Substitutions in a nanobody against a Corallococcus CdiI domain protein

Our target was a CdiI immunity protein domain-containing protein from Corallococcus: MSGLPPDDVLADYLAQELRPDANRAQGMLNVLASLRQGRRERWDVTGETWSLELNRARASIHSEVAIPGRSQDLPLEEFEDAIRSWLEFMELSRAH

We began with this nanobody, numbered sequentially along its chain: DVQLVESGGGSVQAGGSLRLSCAASGKSLVVFAMGWFRQAPGKEREGVAAGIGGGGSTYYADSVKGRFTVSLDNAENTVYLQMNSLKPEDTALYYCAALASVRTSSGRLKLGIYWGQGTQVTVSS

Predicted starting complex, target first:
Amino acid sequence: MSGLPPDDVLADYLAQELRPDANRAQGMLNVLASLRQGRRERWDVTGETWSLELNRARASIHSEVAIPGRSQDLPLEEFEDAIRSWLEFMELSRAH
Amino acid sequence: DVQLVESGGGSVQAGGSLRLSCAASGKSLVVFAMGWFRQAPGKEREGVAAGIGGGGSTYYADSVKGRFTVSLDNAENTVYLQMNSLKPEDTALYYCAALASVRTSSGRLKLGIYWGQGTQVTVSS
Repeated sequence: MSGLPPDDVLADYLAQELRPDANRAQGMLNVLASLRQGRRERWDVTGETWSLELNRARASIHSEVAIPGRSQDLPLEEFEDAIRSWLEFMELSRAH
Repeated sequence: DVQLVESGGGSVQAGGSLRLSCAASGKSLVVFAMGWFRQAPGKEREGVAAGIGGGGSTYYADSVKGRFTVSLDNAENTVYLQMNSLKPEDTALYYCAALASVRTSSGRLKLGIYWGQGTQVTVSS
């Protein structure tokens, strides 16, 4: 069975780069807020495993290691919603 | 939408074992994480154990470390909780939860947290 391959890229990015780490998710939300408020026009990071390119309209995620290449491009709003849901789940999992 | 089907609850004596399972299903489903939560009468719901994607990252509440093991079968979108050395204080309604995405009819990616109905675990002295 296959879905469209790009939807699993976001899941892998969150698990591997943001990890179950509330500070990383909060840091990303701060970057997203700066884009929304116009304090920056773009934000790009290239890591050893993943690269992320953000502008006010879109998020683009690329694997630096996969062969063949794996990438996902989505509206910034959908990316932000995903980060918020990720953070919510991590916080629920660690709540007492 | 996403459906979660839990099984494996029941009654055991202290020191016993139970194994819970929960399978997620849905159209165009991508599962990001799955976990177990519990709620005893008069208490707030608490996280018990969770597994993140296929990467093997897991979390455990301090009260269950060394006794409970969470595992994921990514091919089947199923999470398990092996509960050993059960204590009366483990008595609770146990819920499965999944962080998962679907695509709406307009093609929008929607990531959400989905919950099962819960399964009762009762541990007697």

No experiments stand behind these structures or binding outcomes; all are predictions.

In round one, F32L+Y59F+A97P was predicted to reduce affinity sharply compared with the starting design, our current lead. The binder's Phe32, in CDR1, had nestled against target Leu10, Ala11, Leu14 and Trp86; leucine reached only Ala11 and Trp86. Phe59 traded target Arg94 for Pro20, and Pro97 met target Phe89. Thinner hydrophobic packing may have contributed.

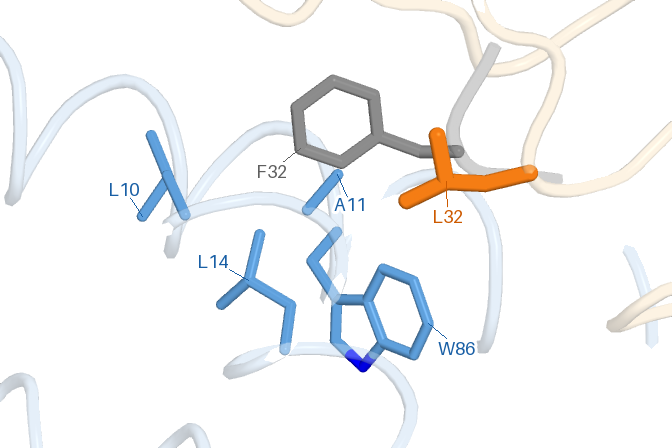
F32L beside target Leu10, Ala11, Leu14 and Trp86, with the old side chain gray, the new one orange and target residues blue. Each close-up shows one of several predicted models, with close polar atoms joined by dashes; only those that persist from model to model count as bonds in the text.

Round two, A50Y+Y59H+R103D, was a predicted impairment to binding. In CDR3, the binder's Arg103 had formed a salt bridge with target Asp7, and aspartate put like charges together instead. That repulsion plausibly outweighed new packing from CDR2, where Tyr50 met target Phe89 and Ser93, and His59 met target Pro20.

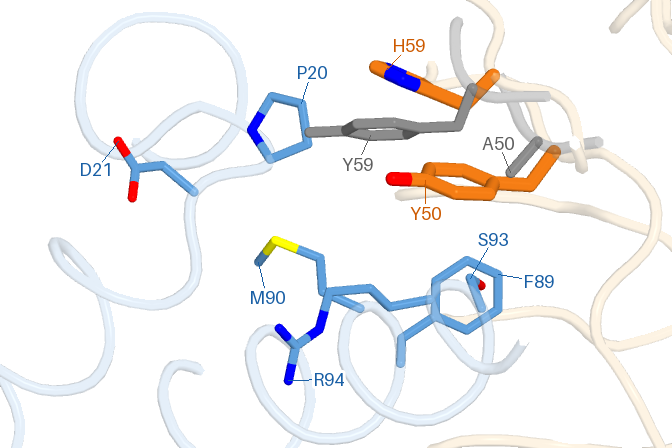
Y59H and A50Y near target Pro20, Phe89, Ser93 and Arg94.

In round three, the predicted effect of F32L+Y59R+L109M on binding was a reduction. The binder's Leu32 again fell short of target Leu10, and the pose shifted. Arg59 hydrogen-bonded to target Ser93 and the backbone of Pro20 and Met90, and Met109 reached target Asp8, but the binder's Ile52 left target Trp86. The new bonds apparently could not repay the lost packing.

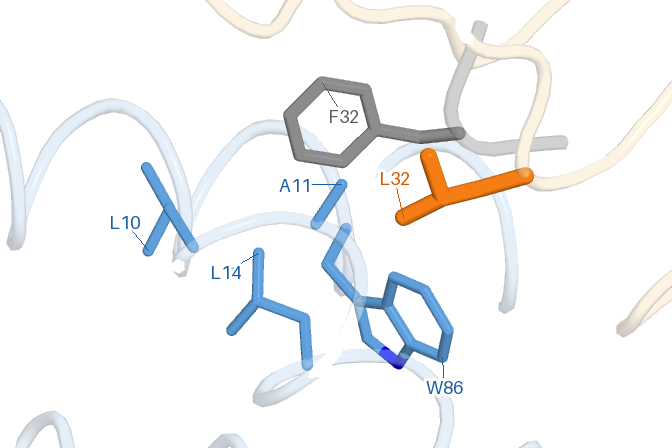
F32L among target Leu10, Ala11, Leu14 and Trp86.

Round four's variant, A33L+R108P+I113H, was expected to bind far less tightly than the current lead. The binder's Ala33 had rested on target Phe89, and its Ile113 against Glu88, Phe89 and Leu92 of the same helix. The variant could not be placed reliably, so crowding at 33, or a CDR3 distorted by proline, remained conjecture.

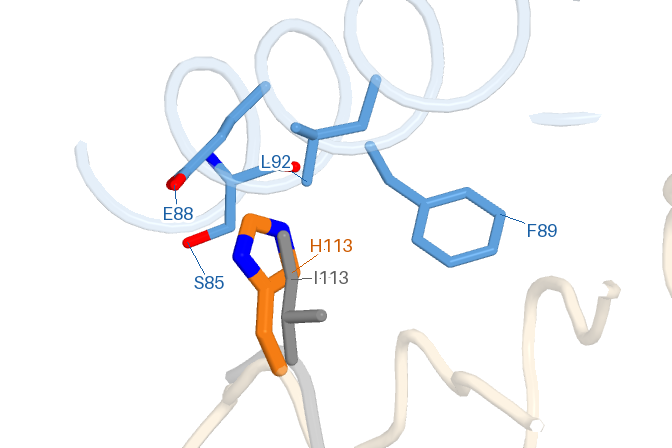
I113H laid onto the earlier pose, near target Glu88, Phe89 and Leu92.

Relative to the current lead, round five's R103D+L109H+I113W was predicted to bind far worse. No trustworthy pose emerged. The binder had given up the arginine that paired with target Asp7, and tryptophan may have been too bulky for Ile113's place beside target Phe89.

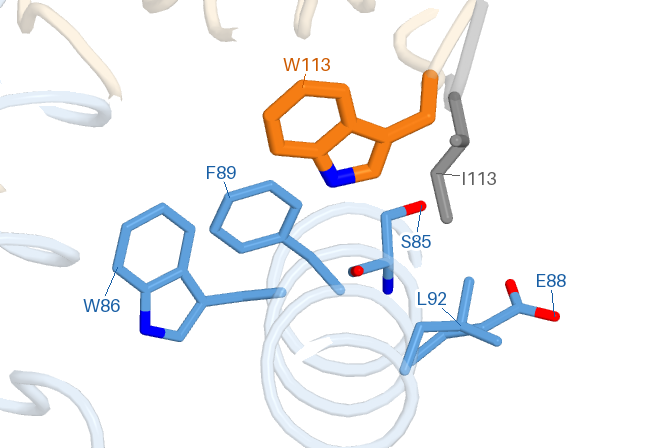
I113W with target Trp86, Glu88, Phe89 and Leu92.

For binding, round six's A33L+Y59K+L109Y was computed to be highly detrimental. The binder's Tyr59 had lain against target Arg94, while its Leu109 had only grazed the surface around target Glu78. Without a dependable pose we could not read new contacts, though enlarging the binder's Ala33 was again a suspect.

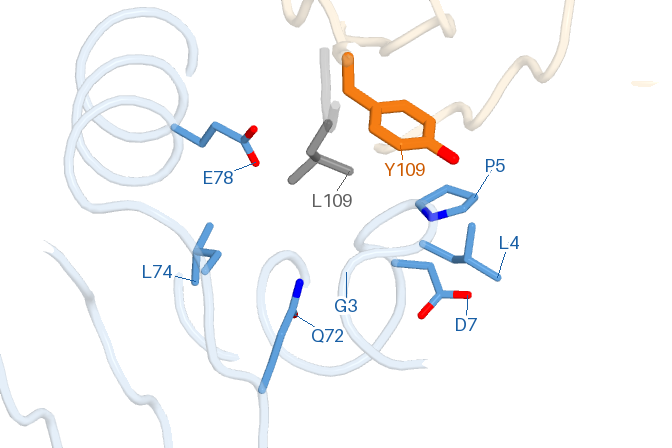
L109Y near target Asp7, Gln72, Leu74 and Glu78.

In round seven, A50G+R108M+I113F was predicted to reduce affinity greatly. The binder's Ala50 and Arg108 had made only glancing contact, whereas Ile113 had sat firmly on the target helix bearing Phe89. Perhaps an aromatic ring suited that spot poorly despite being hydrophobic, but the modelled complex was too uncertain to tell.

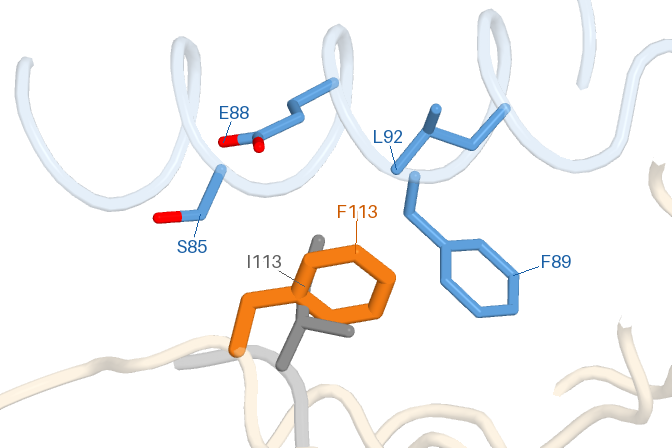
I113F beside target Ser85, Glu88, Phe89 and Leu92.

Round eight, F32M+A33Y+R108N, was modelled as a severe impairment. It removed the binder's aromatic ring from the patch around target Leu14 and Trp86, and put a large ring where little Ala33 had met target Phe89. Either could have spoiled the fit, though no reliable pose showed how.

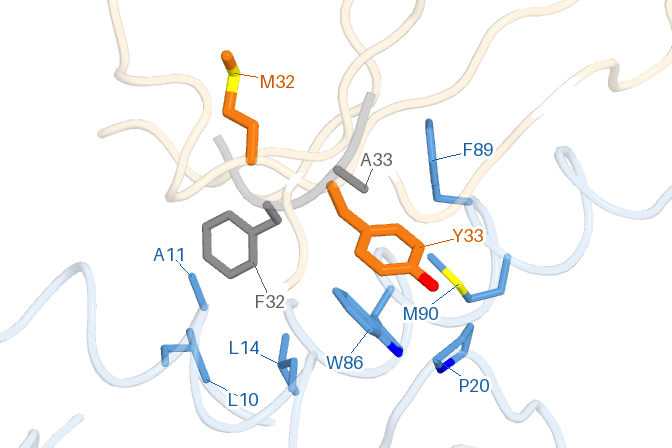
F32M and A33Y laid onto the earlier pose, near target Leu10, Leu14, Trp86 and Phe89.

In round nine, the computed effect of V30T+A33F+L99K on binding was a large reduction. The binder's Val30 had touched target Asp7, and its Leu99 had covered target Ser85, Trp86 and Phe89. Burying a lysine there would presumably be costly, as would crowding position 33, but the variant found no convincing placement. The starting design remained our lead.

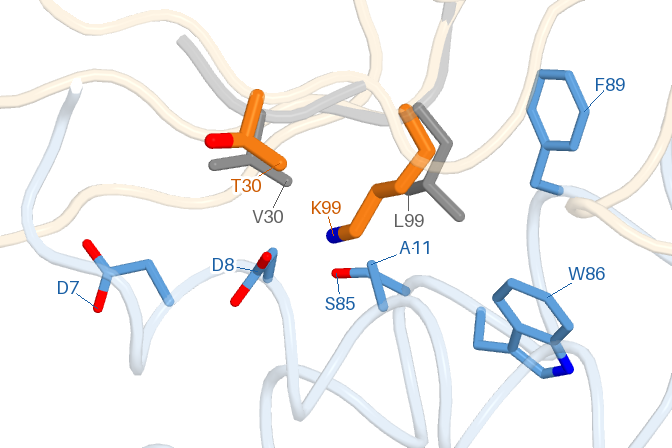
L99K and V30T laid onto the earlier pose, near target Asp7, Ser85, Trp86 and Phe89.

Round ten's variant, V30L+V102T+G112D, was expected to bind more tightly than the current lead. Where valine had reached only target Asp7, the longer Leu30 lay against Asp8 as well. The binder's Thr102 made no lasting contact, its Asp112 brushed target Ser85, and a backbone hydrogen bond between binder Gly47 and target Ala95 disappeared. Broader CDR1 packing was a plausible cause, although no substitution was tested alone. All three went forward in the new lead.

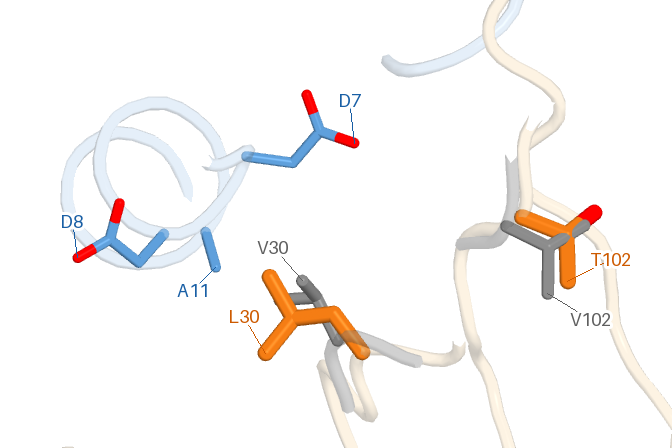
V30L and V102T with target Asp7, Asp8 and Ala11.

Relative to that lead, round eleven's A98G+S101N+L111E was predicted to bind far worse. The contacts explained little. The binder's Gly98 and Asn101 only skimmed the target, and Glu111 kept leucine's packing on target Ala82 and Ser85, along with its backbone hydrogen bond. Possibly a negative charge was unwelcome beside that acidic helix, or glycine loosened CDR3.

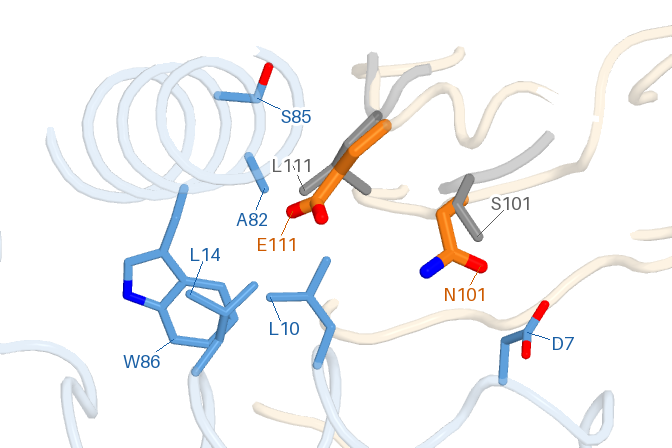
L111E and S101N near target Asp7, Leu10, Ala82 and Ser85.

For binding, round twelve's A97Y+L99M+S101V was predicted to be strongly detrimental. Unlike alanine, the binder's Tyr97 pressed against target Phe89 and Leu92 and hydrogen-bonded to the backbone of Ser93. Met99 kept leucine's partners, and Val101 met target Asp7. But the pose shifted, pulling binder Leu30 off target Asp7 and binder Phe32 off target Leu10. Local gains seemed to come at CDR1's expense.

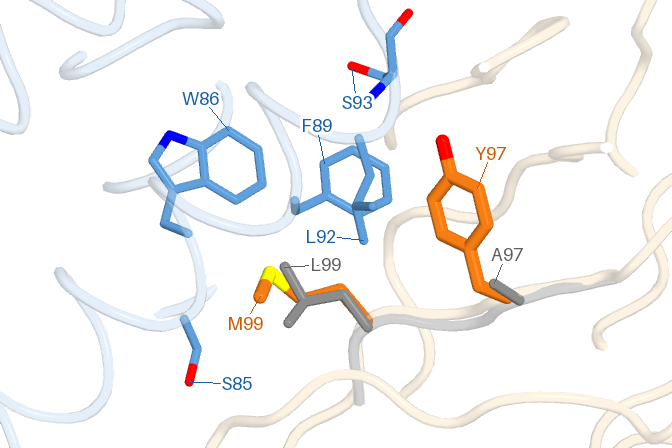
L99M and A97Y beside target Trp86, Phe89, Leu92 and Ser93.

In round thirteen, L30R+A33V+A97Y was predicted to weaken affinity considerably. The binder's Arg30 gained a salt bridge with target Asp8, Val33 added target Trp86, and Tyr97 leaned on target Phe89. Yet the pose moved again, and binder Ile52 lost target Met90. Extra bulk over Phe89 may have unseated the nanobody.

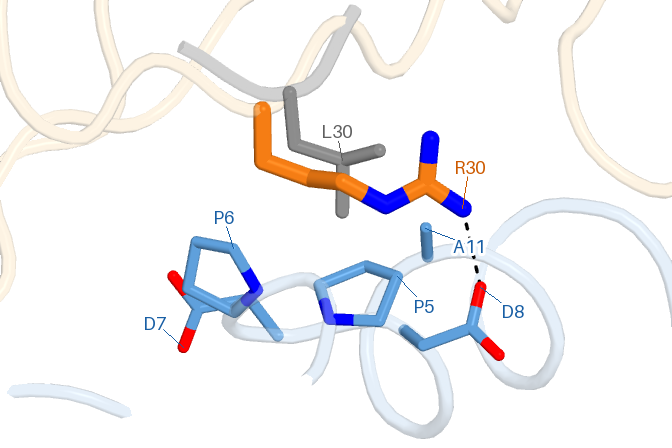
L30R near target Pro6, Asp7 and Asp8.

Round fourteen, F32Y+Y59R+L109F, was modelled as a major impairment. The nanobody adopted a different pose, its Tyr32 abandoning the hydrophobic patch and merely grazing target Pro6. Arg59 left tyrosine's partners, target Pro20 and Ser93, for a salt bridge with Glu17, close to the like charge of target Arg19. Phe109 kept hold of target Glu78. The patch may have had no place for a hydroxyl at 32, though the other substitutions could also have driven the move.

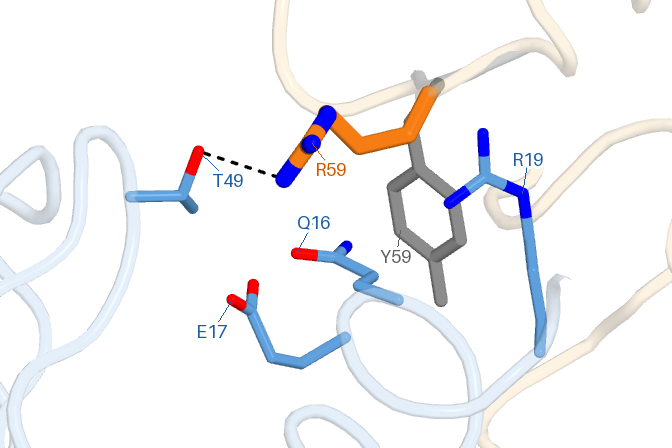
Y59R, with the old binder laid onto the new pose, near target Gln16, Glu17, Arg19 and Thr49.

In round fifteen, the predicted effect of L29I+G53A+G54A on binding, judged against the current lead, was an improvement. In CDR2, Ala54 rested against target Asp12, where glycine had made no steady contact. Binder positions 29 and 53 had no lasting partner before or after. The added methyl may have helped directly, and replacing glycines may have steadied the loop. All three substitutions joined the lead.

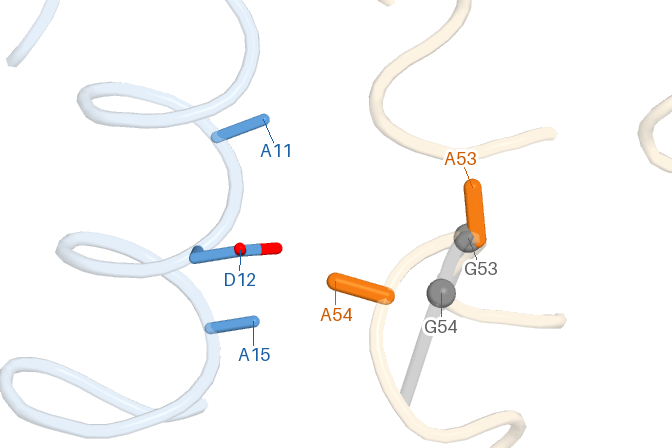
G54A and G53A with target Ala11, Asp12 and Ala15.

Round sixteen's variant, S101V+R108N+I113P, was expected to bind much less tightly. In the current lead, Arg108 now formed salt bridges with target Glu77 and Asp81, which neutral asparagine could not reproduce. Proline may also have bent CDR3 where Ile113 had met target Glu88 and Phe89. With no credible pose, both explanations stayed tentative.

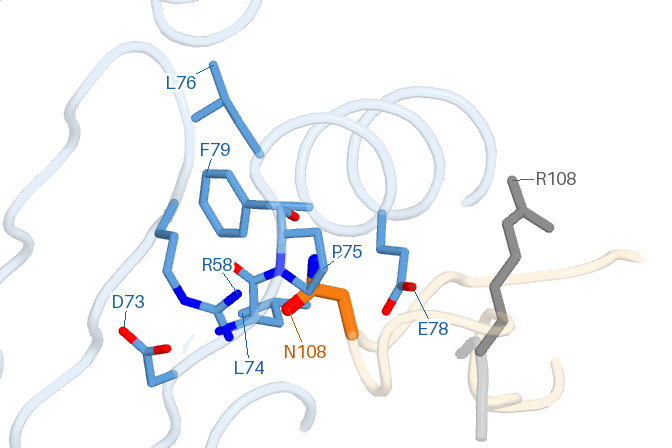
R108N laid onto the earlier pose, near target Leu74, Pro75 and Glu78.

Relative to the current lead, round seventeen's L99T+R108K+L111I was predicted to bind worse. The binder's smaller Thr99 kept target Phe89 but lost Ser85 and Trp86. Lys108 bridged to target Glu77 but not Asp81, and Ile111 moved toward Asp81, losing its packing and backbone hydrogen bond with target Ser85. Even conservative swaps seemed to loosen the modelled grip on this helix.

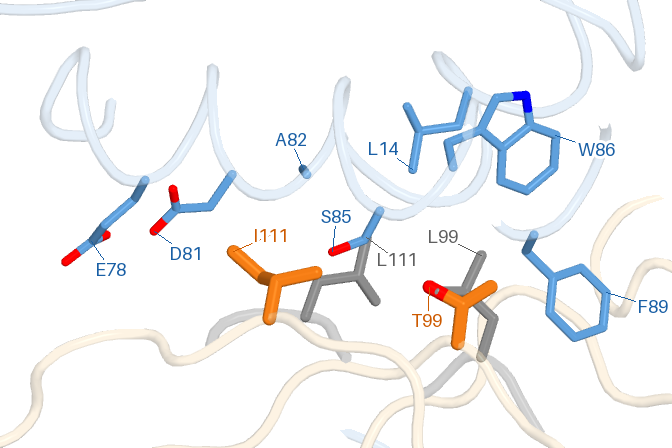
L111I and L99T beside target Asp81, Ala82, Ser85, Trp86 and Phe89.

For binding, round eighteen's L30H+A98V+R103N was computed to be detrimental. The binder's His30 added a hydrogen bond to target Asp7, and Val98 still scarcely reached target Phe89. Asn103 exchanged the Asp7 salt bridge for contacts with target Ser2 and Leu4, while binder Phe32 slipped off target Trp86. Those losses presumably outweighed the gains.

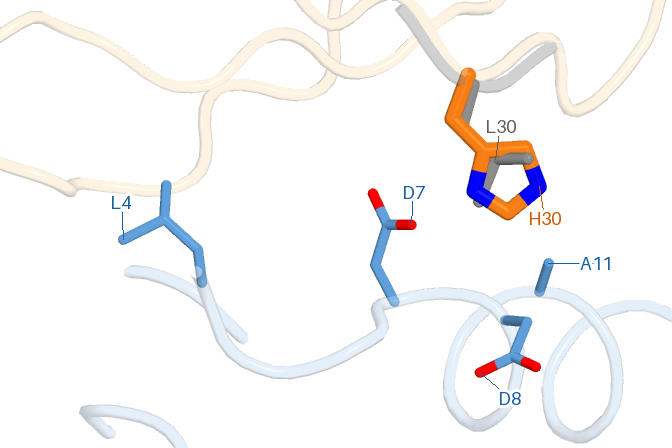
L30H near target Leu4, Asp7, Asp8 and Ala11.

The best design was therefore round fifteen's, carrying L29I+V30L+G53A+G54A+V102T+G112D. It had a confidently modelled interface and was predicted to bind far better than the start: DVQLVESGGGSVQAGGSLRLSCAASGKSILVFAMGWFRQAPGKEREGVAAGIAAGGSTYYADSVKGRFTVSLDNAENTVYLQMNSLKPEDTALYYCAALASTRTSSGRLKLDIYWGQGTQVTVSS

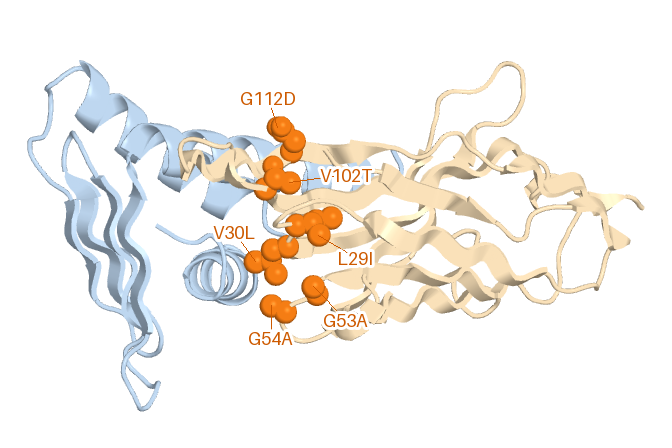
The final complex, with the target pale blue, the binder pale orange and side chains that differ from the start as orange spheres.

So what did this target want? The predictions favored a closely fitted hydrophobic center: binder Phe32 on target Leu10, Ala11, Leu14 and Trp86, a small Ala33 against target Phe89, and aliphatic Leu99, Leu111 and Ile113 along the target helix from Ala82 to Phe89. The binder's Phe37, Ile52, Tyr59 and Trp115 extended that packing, and its Leu109 held target Glu78. Toward the acidic residues they favored arginines, with binder Arg103 at target Asp7 and binder Arg108 at target Glu77 and Asp81. Gains accompanied modest nonpolar additions at the rim, the binder's Leu30 and Ala54.

Because substitutions always came in groups, the warnings were patterns rather than isolated effects. The predictions disfavored binders that enlarged Ala33 or Ala97, replaced Phe32 or Ile113, put charge at 99 or 111, or surrendered either arginine. They favored leaving the center intact and building gently at its edges.